# Mutations in a nanobody directed at a DUF370 domain-containing protein

The target is a DUF370 domain-containing protein from Bacillota.

Target sequence: MLLHIGGDTVVRTGDIIGIFDMDTSTVGKATRDFLTKAEQQKRVQYVNYDLPKSYVLTKETVYISPLNVSTLIKRWK

Starting nanobody, numbered sequentially: QVQLVESGGGLVQPGRSLRLSCAASGYDISYSLMAWYRQAPGKQRELVASISSDGLSLYADSVKGRFTISRDNGKNTVYLQMNSLKPEDTAVYYCNVRLHNYWGQGTQVTVSS

All structures and binding effects here are computed rather than measured, and may be mistaken.

## Y27->D/L99->S

The Y27->D/L99->S variant is thought to leave the nanobody less able to bind the target. It replaces hydrophobic side chains in CDR1 and CDR3 with smaller, polar ones. Neither sequence can be placed reliably on the target, so contacts offer no explanation. The starting design remains the parent sequence.

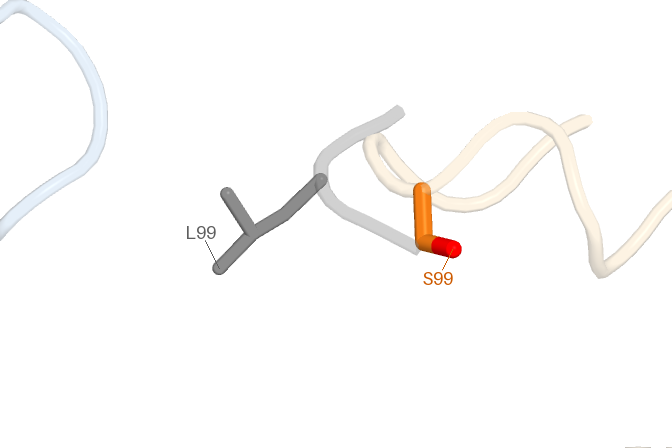
Binder mutation L99->S, with the old side chain gray and the new one orange; target residues, blue in the close-ups, are too distant to appear here. Only one of the repeated predictions is pictured each time, with dashes for its possible hydrogen bonds; a bond that most other predictions lack is treated as absent in the text.

## Y27->G/Y31->W/S32->V/S50->A

With Y27->G/Y31->W/S32->V/S50->A, predicted affinity decreases. The mutations rearrange bulk in CDR1 and remove a hydroxyl from CDR2, but the binding mode stays undefined and the cause is unclear.

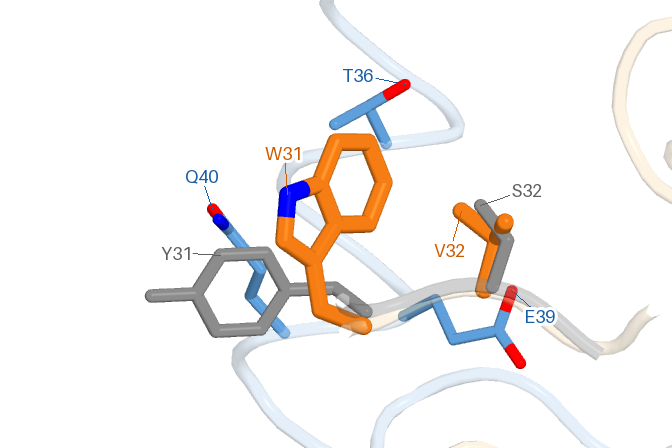
Binder mutations Y31->W/S32->V with target T36, E39 and Q40.

## L56->N/R98->M

L56->N/R98->M is expected to raise affinity. A defined binding mode emerges, in which the binder's M98, in CDR3, rests against target P52, while its N56, in CDR2, makes no persistent contact. A neutral methionine may suit the nonpolar proline ring better than a charged arginine, although neither mutation is tested alone. This variant becomes the parent sequence.

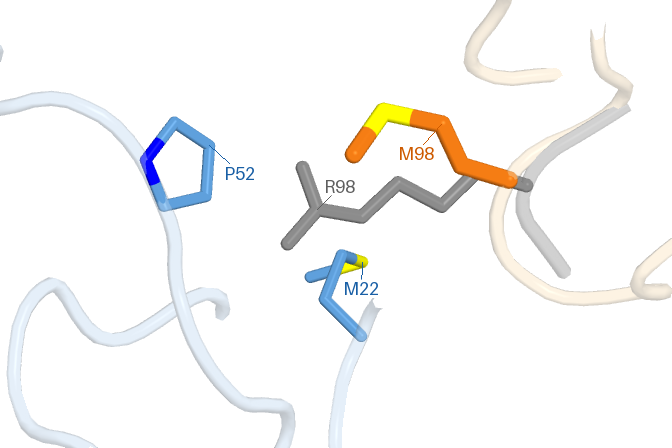
Binder mutation R98->M with target M22 and P52.

## I51->V/Y102->V

The computed effect of I51->V/Y102->V on binding is negative. In the parent sequence, I51 of CDR2 has no lasting contact, whereas Y102 of CDR3 lies against target R32 and hydrogen-bonds to it. Valine lacks both the ring and the hydroxyl, which may be why the variant has no reliable placement.

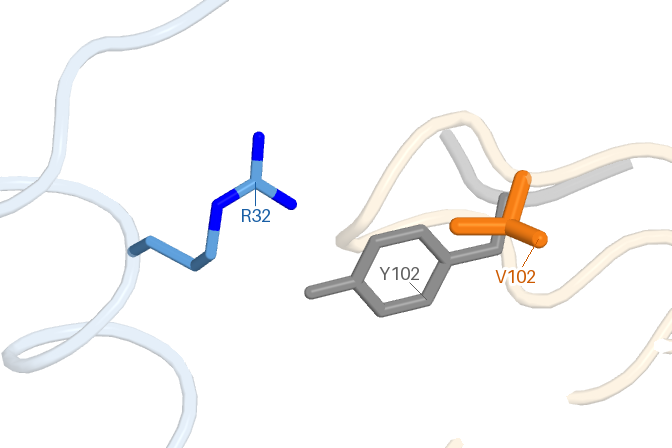
Binder mutation Y102->V with target R32.

## Y59->W/N101->D

Between Y59->W/N101->D and the parent sequence, predicted binding favors the parent. The binder's Y59 has no regular partner, and its N101 only grazes target D23 and T24. The variant's position is uncertain; a new negative charge near target D23 could be repulsive.

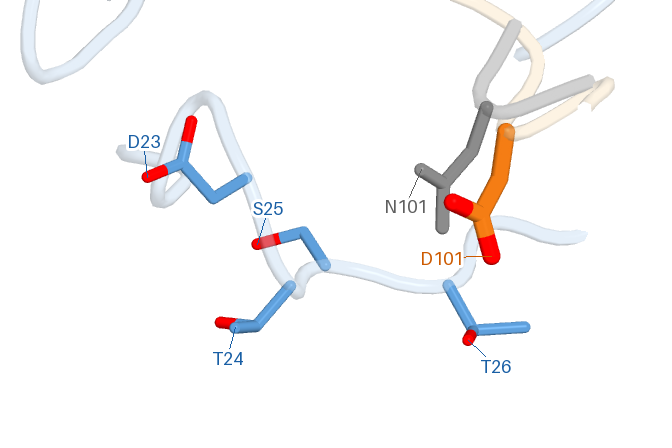
Binder mutation N101->D with target D23, T24, S25 and T26.

## D54->N/L99->I/N101->D/Y102->V

The D54->N/L99->I/N101->D/Y102->V variant is thought to be far less able to bind. In the parent sequence, D54 of CDR2 forms a salt bridge with target K42, and L99 nestles among target L35, E39, V44 and I64. The variant neutralizes the aspartate, moves the leucine's branch point and repeats two earlier CDR3 mutations. No dependable binding mode remains, and the loss cannot be assigned to one change.

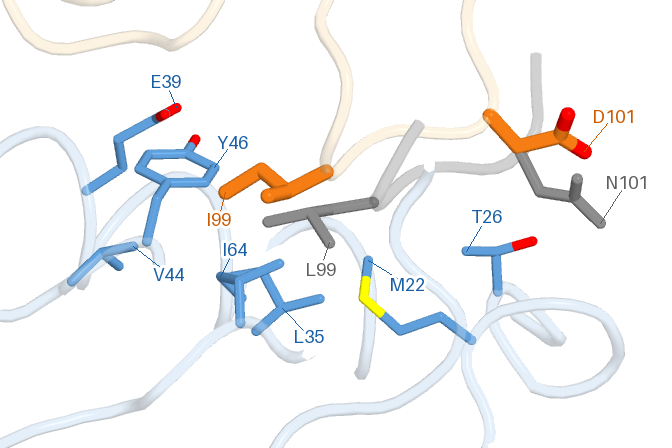
Binder mutations L99->I/N101->D with target M22, T26, L35, E39, V44, Y46 and I64.

## Y31->P/D54->L/L99->W/Y102->L

Modelled affinity falls with Y31->P/D54->L/L99->W/Y102->L. The mutations remove the side chains that meet target Q40, K42 and R32, at binder positions 31, 54 and 102 respectively. Tryptophan may also fit poorly in the hydrophobic site occupied by the binder's L99, but the variant's placement is too uncertain to tell.

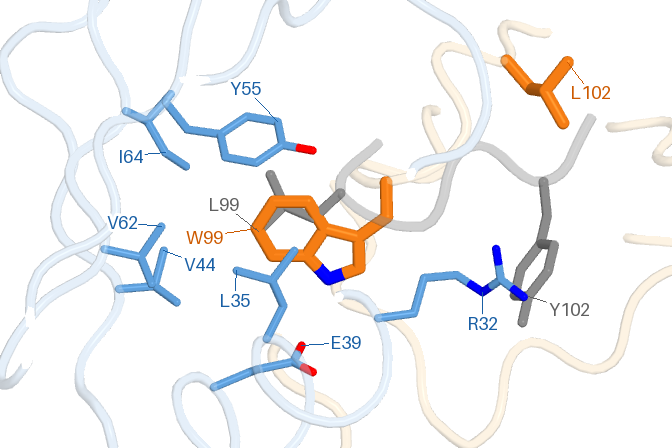
Binder mutations L99->W/Y102->L with target R32, L35, E39, V44, Y55, V62 and I64.

## Y31->F/M98->S

Y31->F/M98->S is expected to lower affinity. The binder's Y31, which leans on target Q40, loses only its hydroxyl, while M98 loses the nonpolar length that reaches target P52. The latter is the larger chemical change, though either could account for the now unresolved binding mode.

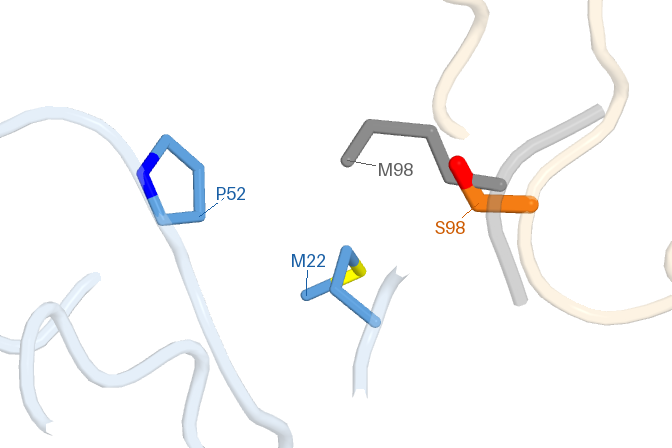
Binder mutation M98->S with target M22 and P52.

## Y27->D/L58->V/L99->W/Y102->L

Y27->D/L58->V/L99->W/Y102->L has an unfavorable predicted effect on binding. The binder's Y27 skims target E39, so aspartate could bring like charges together, and valine shortens the binder's L58, which contacts target Y49. The CDR3 mutations again alter the side chains facing the hydrophobic site and target R32. With no reliable placement, these explanations remain tentative.

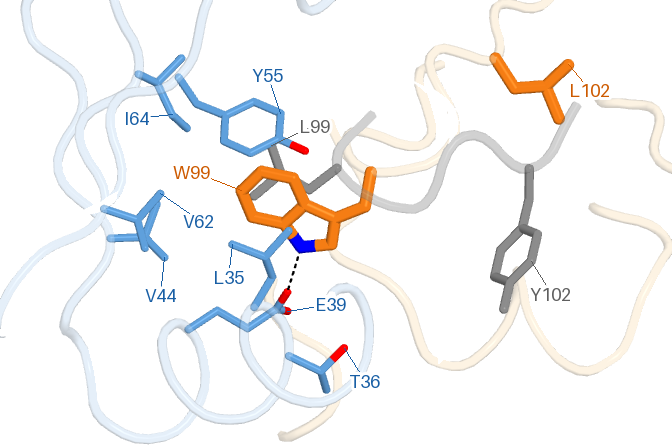
Binder mutations L99->W/Y102->L with target L35, T36, E39, V44, Y55, V62 and I64.

## Y31->R/D54->A/Y59->I/N101->Q

Against Y31->R/D54->A/Y59->I/N101->Q, the parent sequence holds a large advantage in computed binding. The variant, whose position is undefined, removes the acid paired with target K42 and adds a positive charge where the binder meets target Q40. Both changes could be electrostatically costly. Binder positions 59 and 101 have little contact to lose.

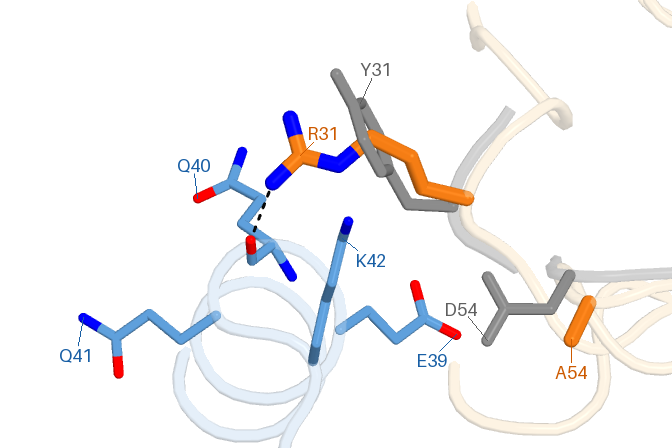
Binder mutations Y31->R/D54->A with target E39, Q40, Q41 and K42.

## L33->V/L99->A

The L33->V/L99->A variant is thought to leave the nanobody much less able to bind. The parent's L33, in CDR1, lies against target Y46, and its L99 covers the site around target L35, V44 and I64. Shortening both probably leaves hydrophobic surface unfilled, and the variant finds no well-defined position.

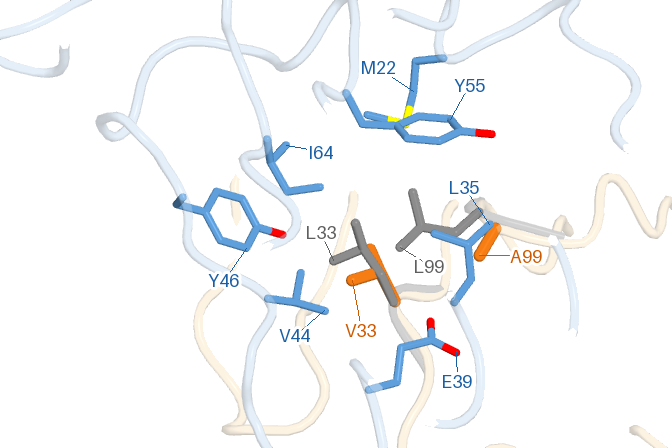
Binder mutations L33->V/L99->A with target M22, L35, E39, V44, Y46, Y55 and I64.

## S32->K/S52->N/S57->A/L58->A

Predicted affinity increases with S32->K/S52->N/S57->A/L58->A, and the nanobody shifts on the target. Where the binder's S32 only brushes target E39, K32 lies along it, forms a salt bridge with it and hydrogen-bonds to target T36. Lysine has the reach and charge that serine lacks.

In CDR2, the previously unengaged positions 52 and 57 now meet target Y46 and, faintly, Y49. Binder position 58 moves from target Y49 to D50 and L51, and the binder's N56 takes up Y49 with a hydrogen bond. The gains appear to outweigh lost contacts, including the salt bridge to target K42, although no mutation can be credited alone. All four are carried forward.

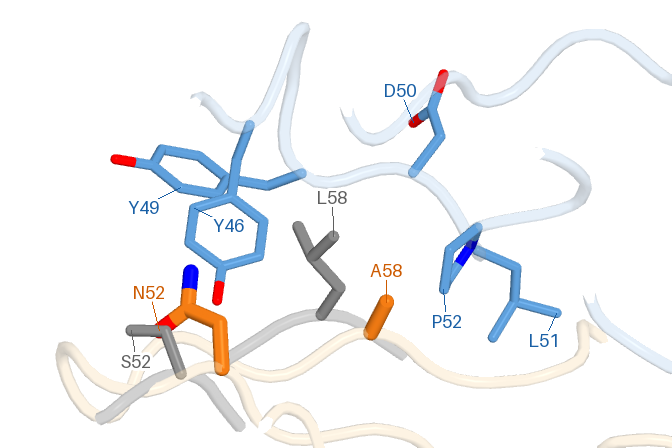
Binder mutations S52->N/L58->A with target Y46, Y49, D50, L51 and P52.

## Y31->V/N52->L

Y31->V/N52->L is expected to strengthen binding. The binder's V31 keeps the contact that tyrosine now makes with target E39. Its L52 spans target V44, Q45 and Y46, where asparagine reaches only Y46, suggesting that this strand suits a medium-sized aliphatic side chain. The binder's S50 also gains hydrogen bonds to Y46, while its L33 leaves that residue. The pair enters the parent sequence.

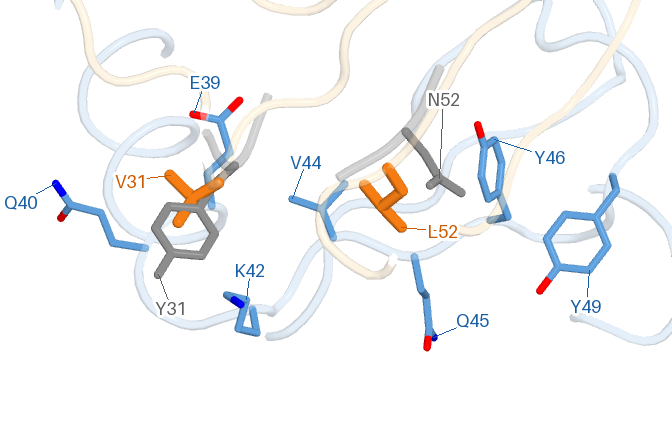
Binder mutations Y31->V/N52->L with target E39, Q40, K42, V44, Q45, Y46 and Y49.

## L33->A/L99->Q

The modelled effect of L33->A/L99->Q on binding is strongly negative. In the current parent sequence, L33 touches target I64, and L99 sits among target M22, L35 and Y55. Truncating one leucine and making the other polar plausibly undoes this hydrophobic contact, and the variant cannot be positioned with confidence.

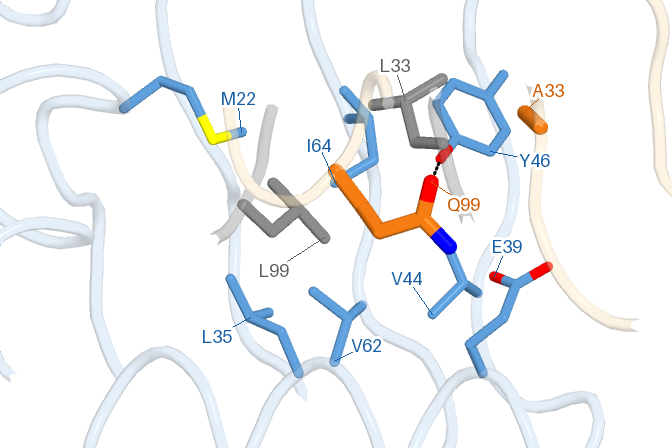
Binder mutations L33->A/L99->Q with target M22, L35, E39, V44, Y46, V62 and I64.

## K32->F/Y59->F

Comparing K32->F/Y59->F with the parent sequence, predicted binding is better in the parent. The binder's F32 covers target T36 and E39 but cannot form lysine's salt bridge, while position 59 stays marginal to target Y49 and L51. The missing charge pair is a likely cost, evidently not offset by gains such as a salt bridge between binder K64 and target D50.

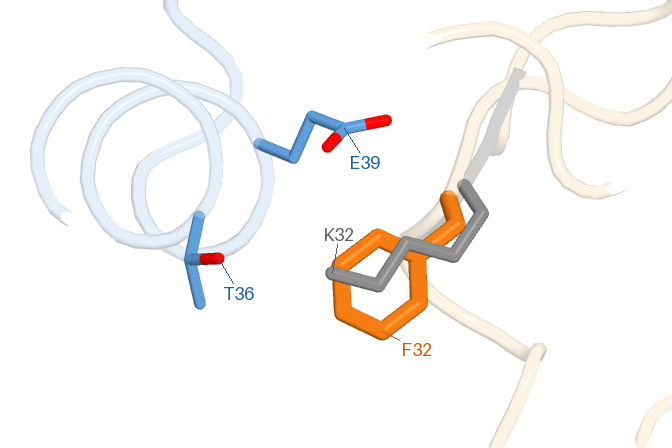
Binder mutation K32->F with target T36 and E39.

## L52->P/N101->Y

The L52->P/N101->Y variant is thought to bind far more weakly. Of leucine's target partners, the binder's P52 retains only Y46, and its S50 loses the hydrogen bonds to that residue. The binder's Y101 exchanges asparagine's hydrogen bond to the target S25 backbone for bonds to target Y55 and the D21 backbone, and lies along target S25, T26 and V27. This broader CDR3 contact apparently cannot compensate for the disturbance of CDR2.

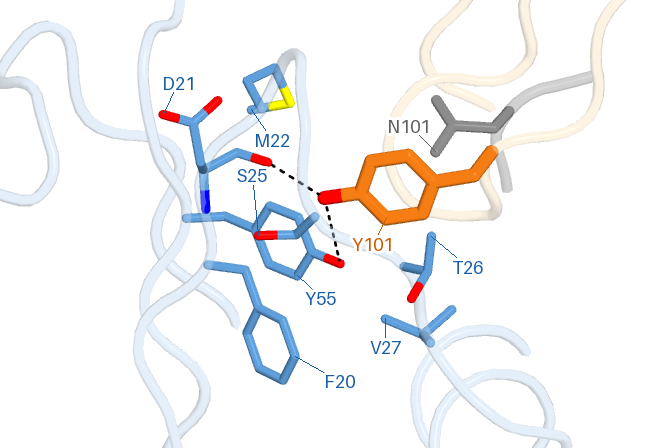
Binder mutation N101->Y with target F20, D21, M22, S25, T26, V27 and Y55.

## L52->Y/M98->W

Computed affinity drops sharply with L52->Y/M98->W. The binder's Y52 makes no sustained contact with the strand that leucine covers, and W98 meets target L35 in place of methionine's partner, target M22. The nanobody shifts, losing contacts that include L33 with target I64 and the backbone hydrogen bond between S50 and target Y46. One or both rings may be too bulky for the parent's arrangement.

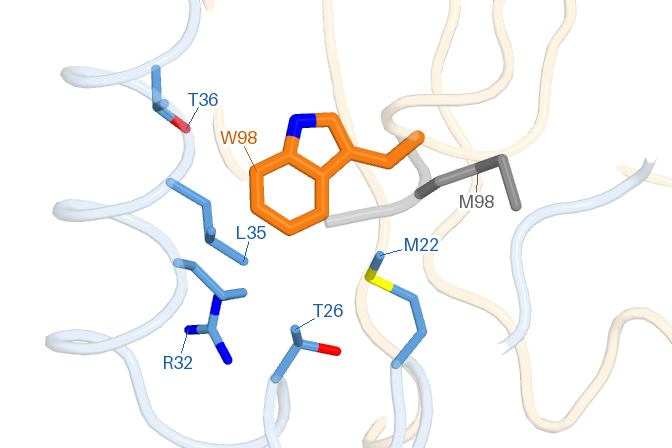
Binder mutation M98->W with target M22, T26, R32, L35 and T36.

## L52->S/N56->K

L52->S/N56->K is expected to reduce affinity. The binder's S52 touches target Y46 and Y49 but not V44 or Q45. Its K56 stays against target Y49, without asparagine's hydrogen bond or its contact with Y46. The backbone hydrogen bond linking binder S50 and target Y46 also disappears, again suggesting that leucine helps seat CDR2.

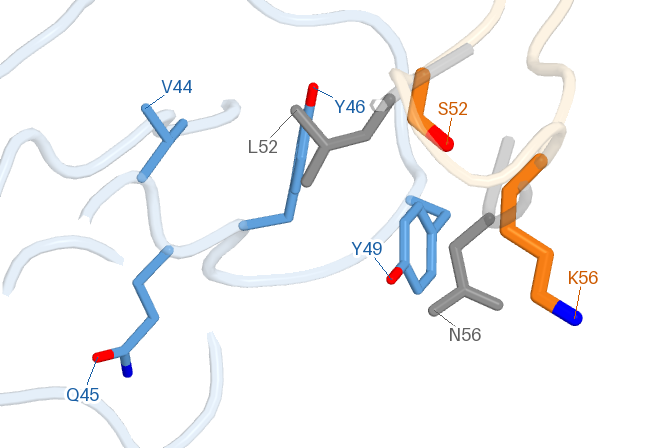
Binder mutations L52->S/N56->K with target V44, Q45, Y46 and Y49.

## K32->H/H100->G

The predicted effect of K32->H/H100->G on binding is markedly negative. The binder's H32 contacts target T36 and E39, but replaces the salt bridge with a hydrogen bond. In CDR3, the parent's H100 makes a backbone hydrogen bond with target R32 and also bonds to E39, whereas glycine only grazes target R32 and T36. Weakening both links to E39 probably loosens the hold on this helix, and glycine may make the loop more mobile.

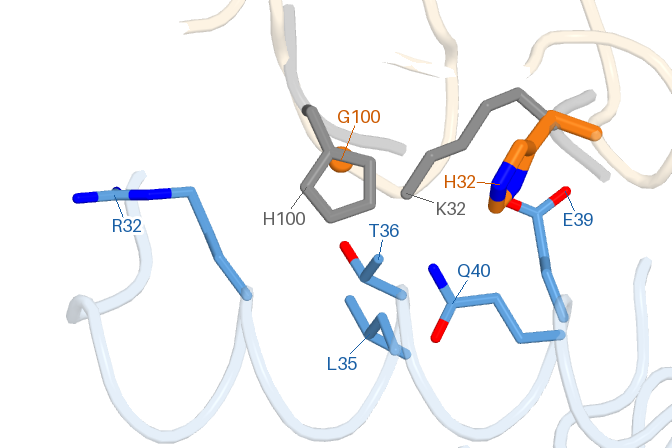
Binder mutations K32->H/H100->G with target R32, L35, T36, E39 and Q40.

## The resulting design and the target's preferences

The best design carries Y31->V/S32->K/S52->L/L56->N/S57->A/L58->A/R98->M. It is predicted to bind far better than the starting nanobody, through a confidently modelled interface.

Its sequence is: QVQLVESGGGLVQPGRSLRLSCAASGYDISVKLMAWYRQAPGKQRELVASILSDGNAAYADSVKGRFTISRDNGKNTVYLQMNSLKPEDTAVYYCNVMLHNYWGQGTQVTVSS

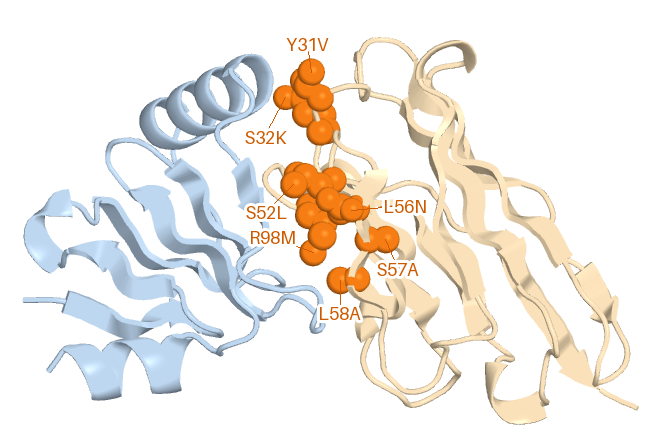
The whole complex, with the target pale blue, the binder pale orange and side chains that differ from the start shown as orange spheres.

Because mutations are always combined, preferences at single positions are inferences. At the target helix, the predictions favor a positive charge and a hydrogen-bonding partner for E39, supplied by binder K32 and H100, with V31 alongside. Across target M22, L35, Y55 and I64 they favor nonpolar, nonaromatic side chains: binder L33, M98 and L99. Every variant replacing L99 fares worse.

Along target V44 to Y49, they favor leucine at binder position 52, flanked by small polar residues, S50 and N56, that hydrogen-bond to target Y46 and Y49. Binder L47, A58 and A60 cover the adjoining target loop around L51 and P52, while binder Y37 and N101 hydrogen-bond to target D23 and the S25 backbone.

The predictions disfavor shortening the binder's contact leucines at 33, 52 and 99, placing large aromatics at 52, 98 or 99, introducing proline at 52 or aspartate at 101, and giving up the polar partners of target E39.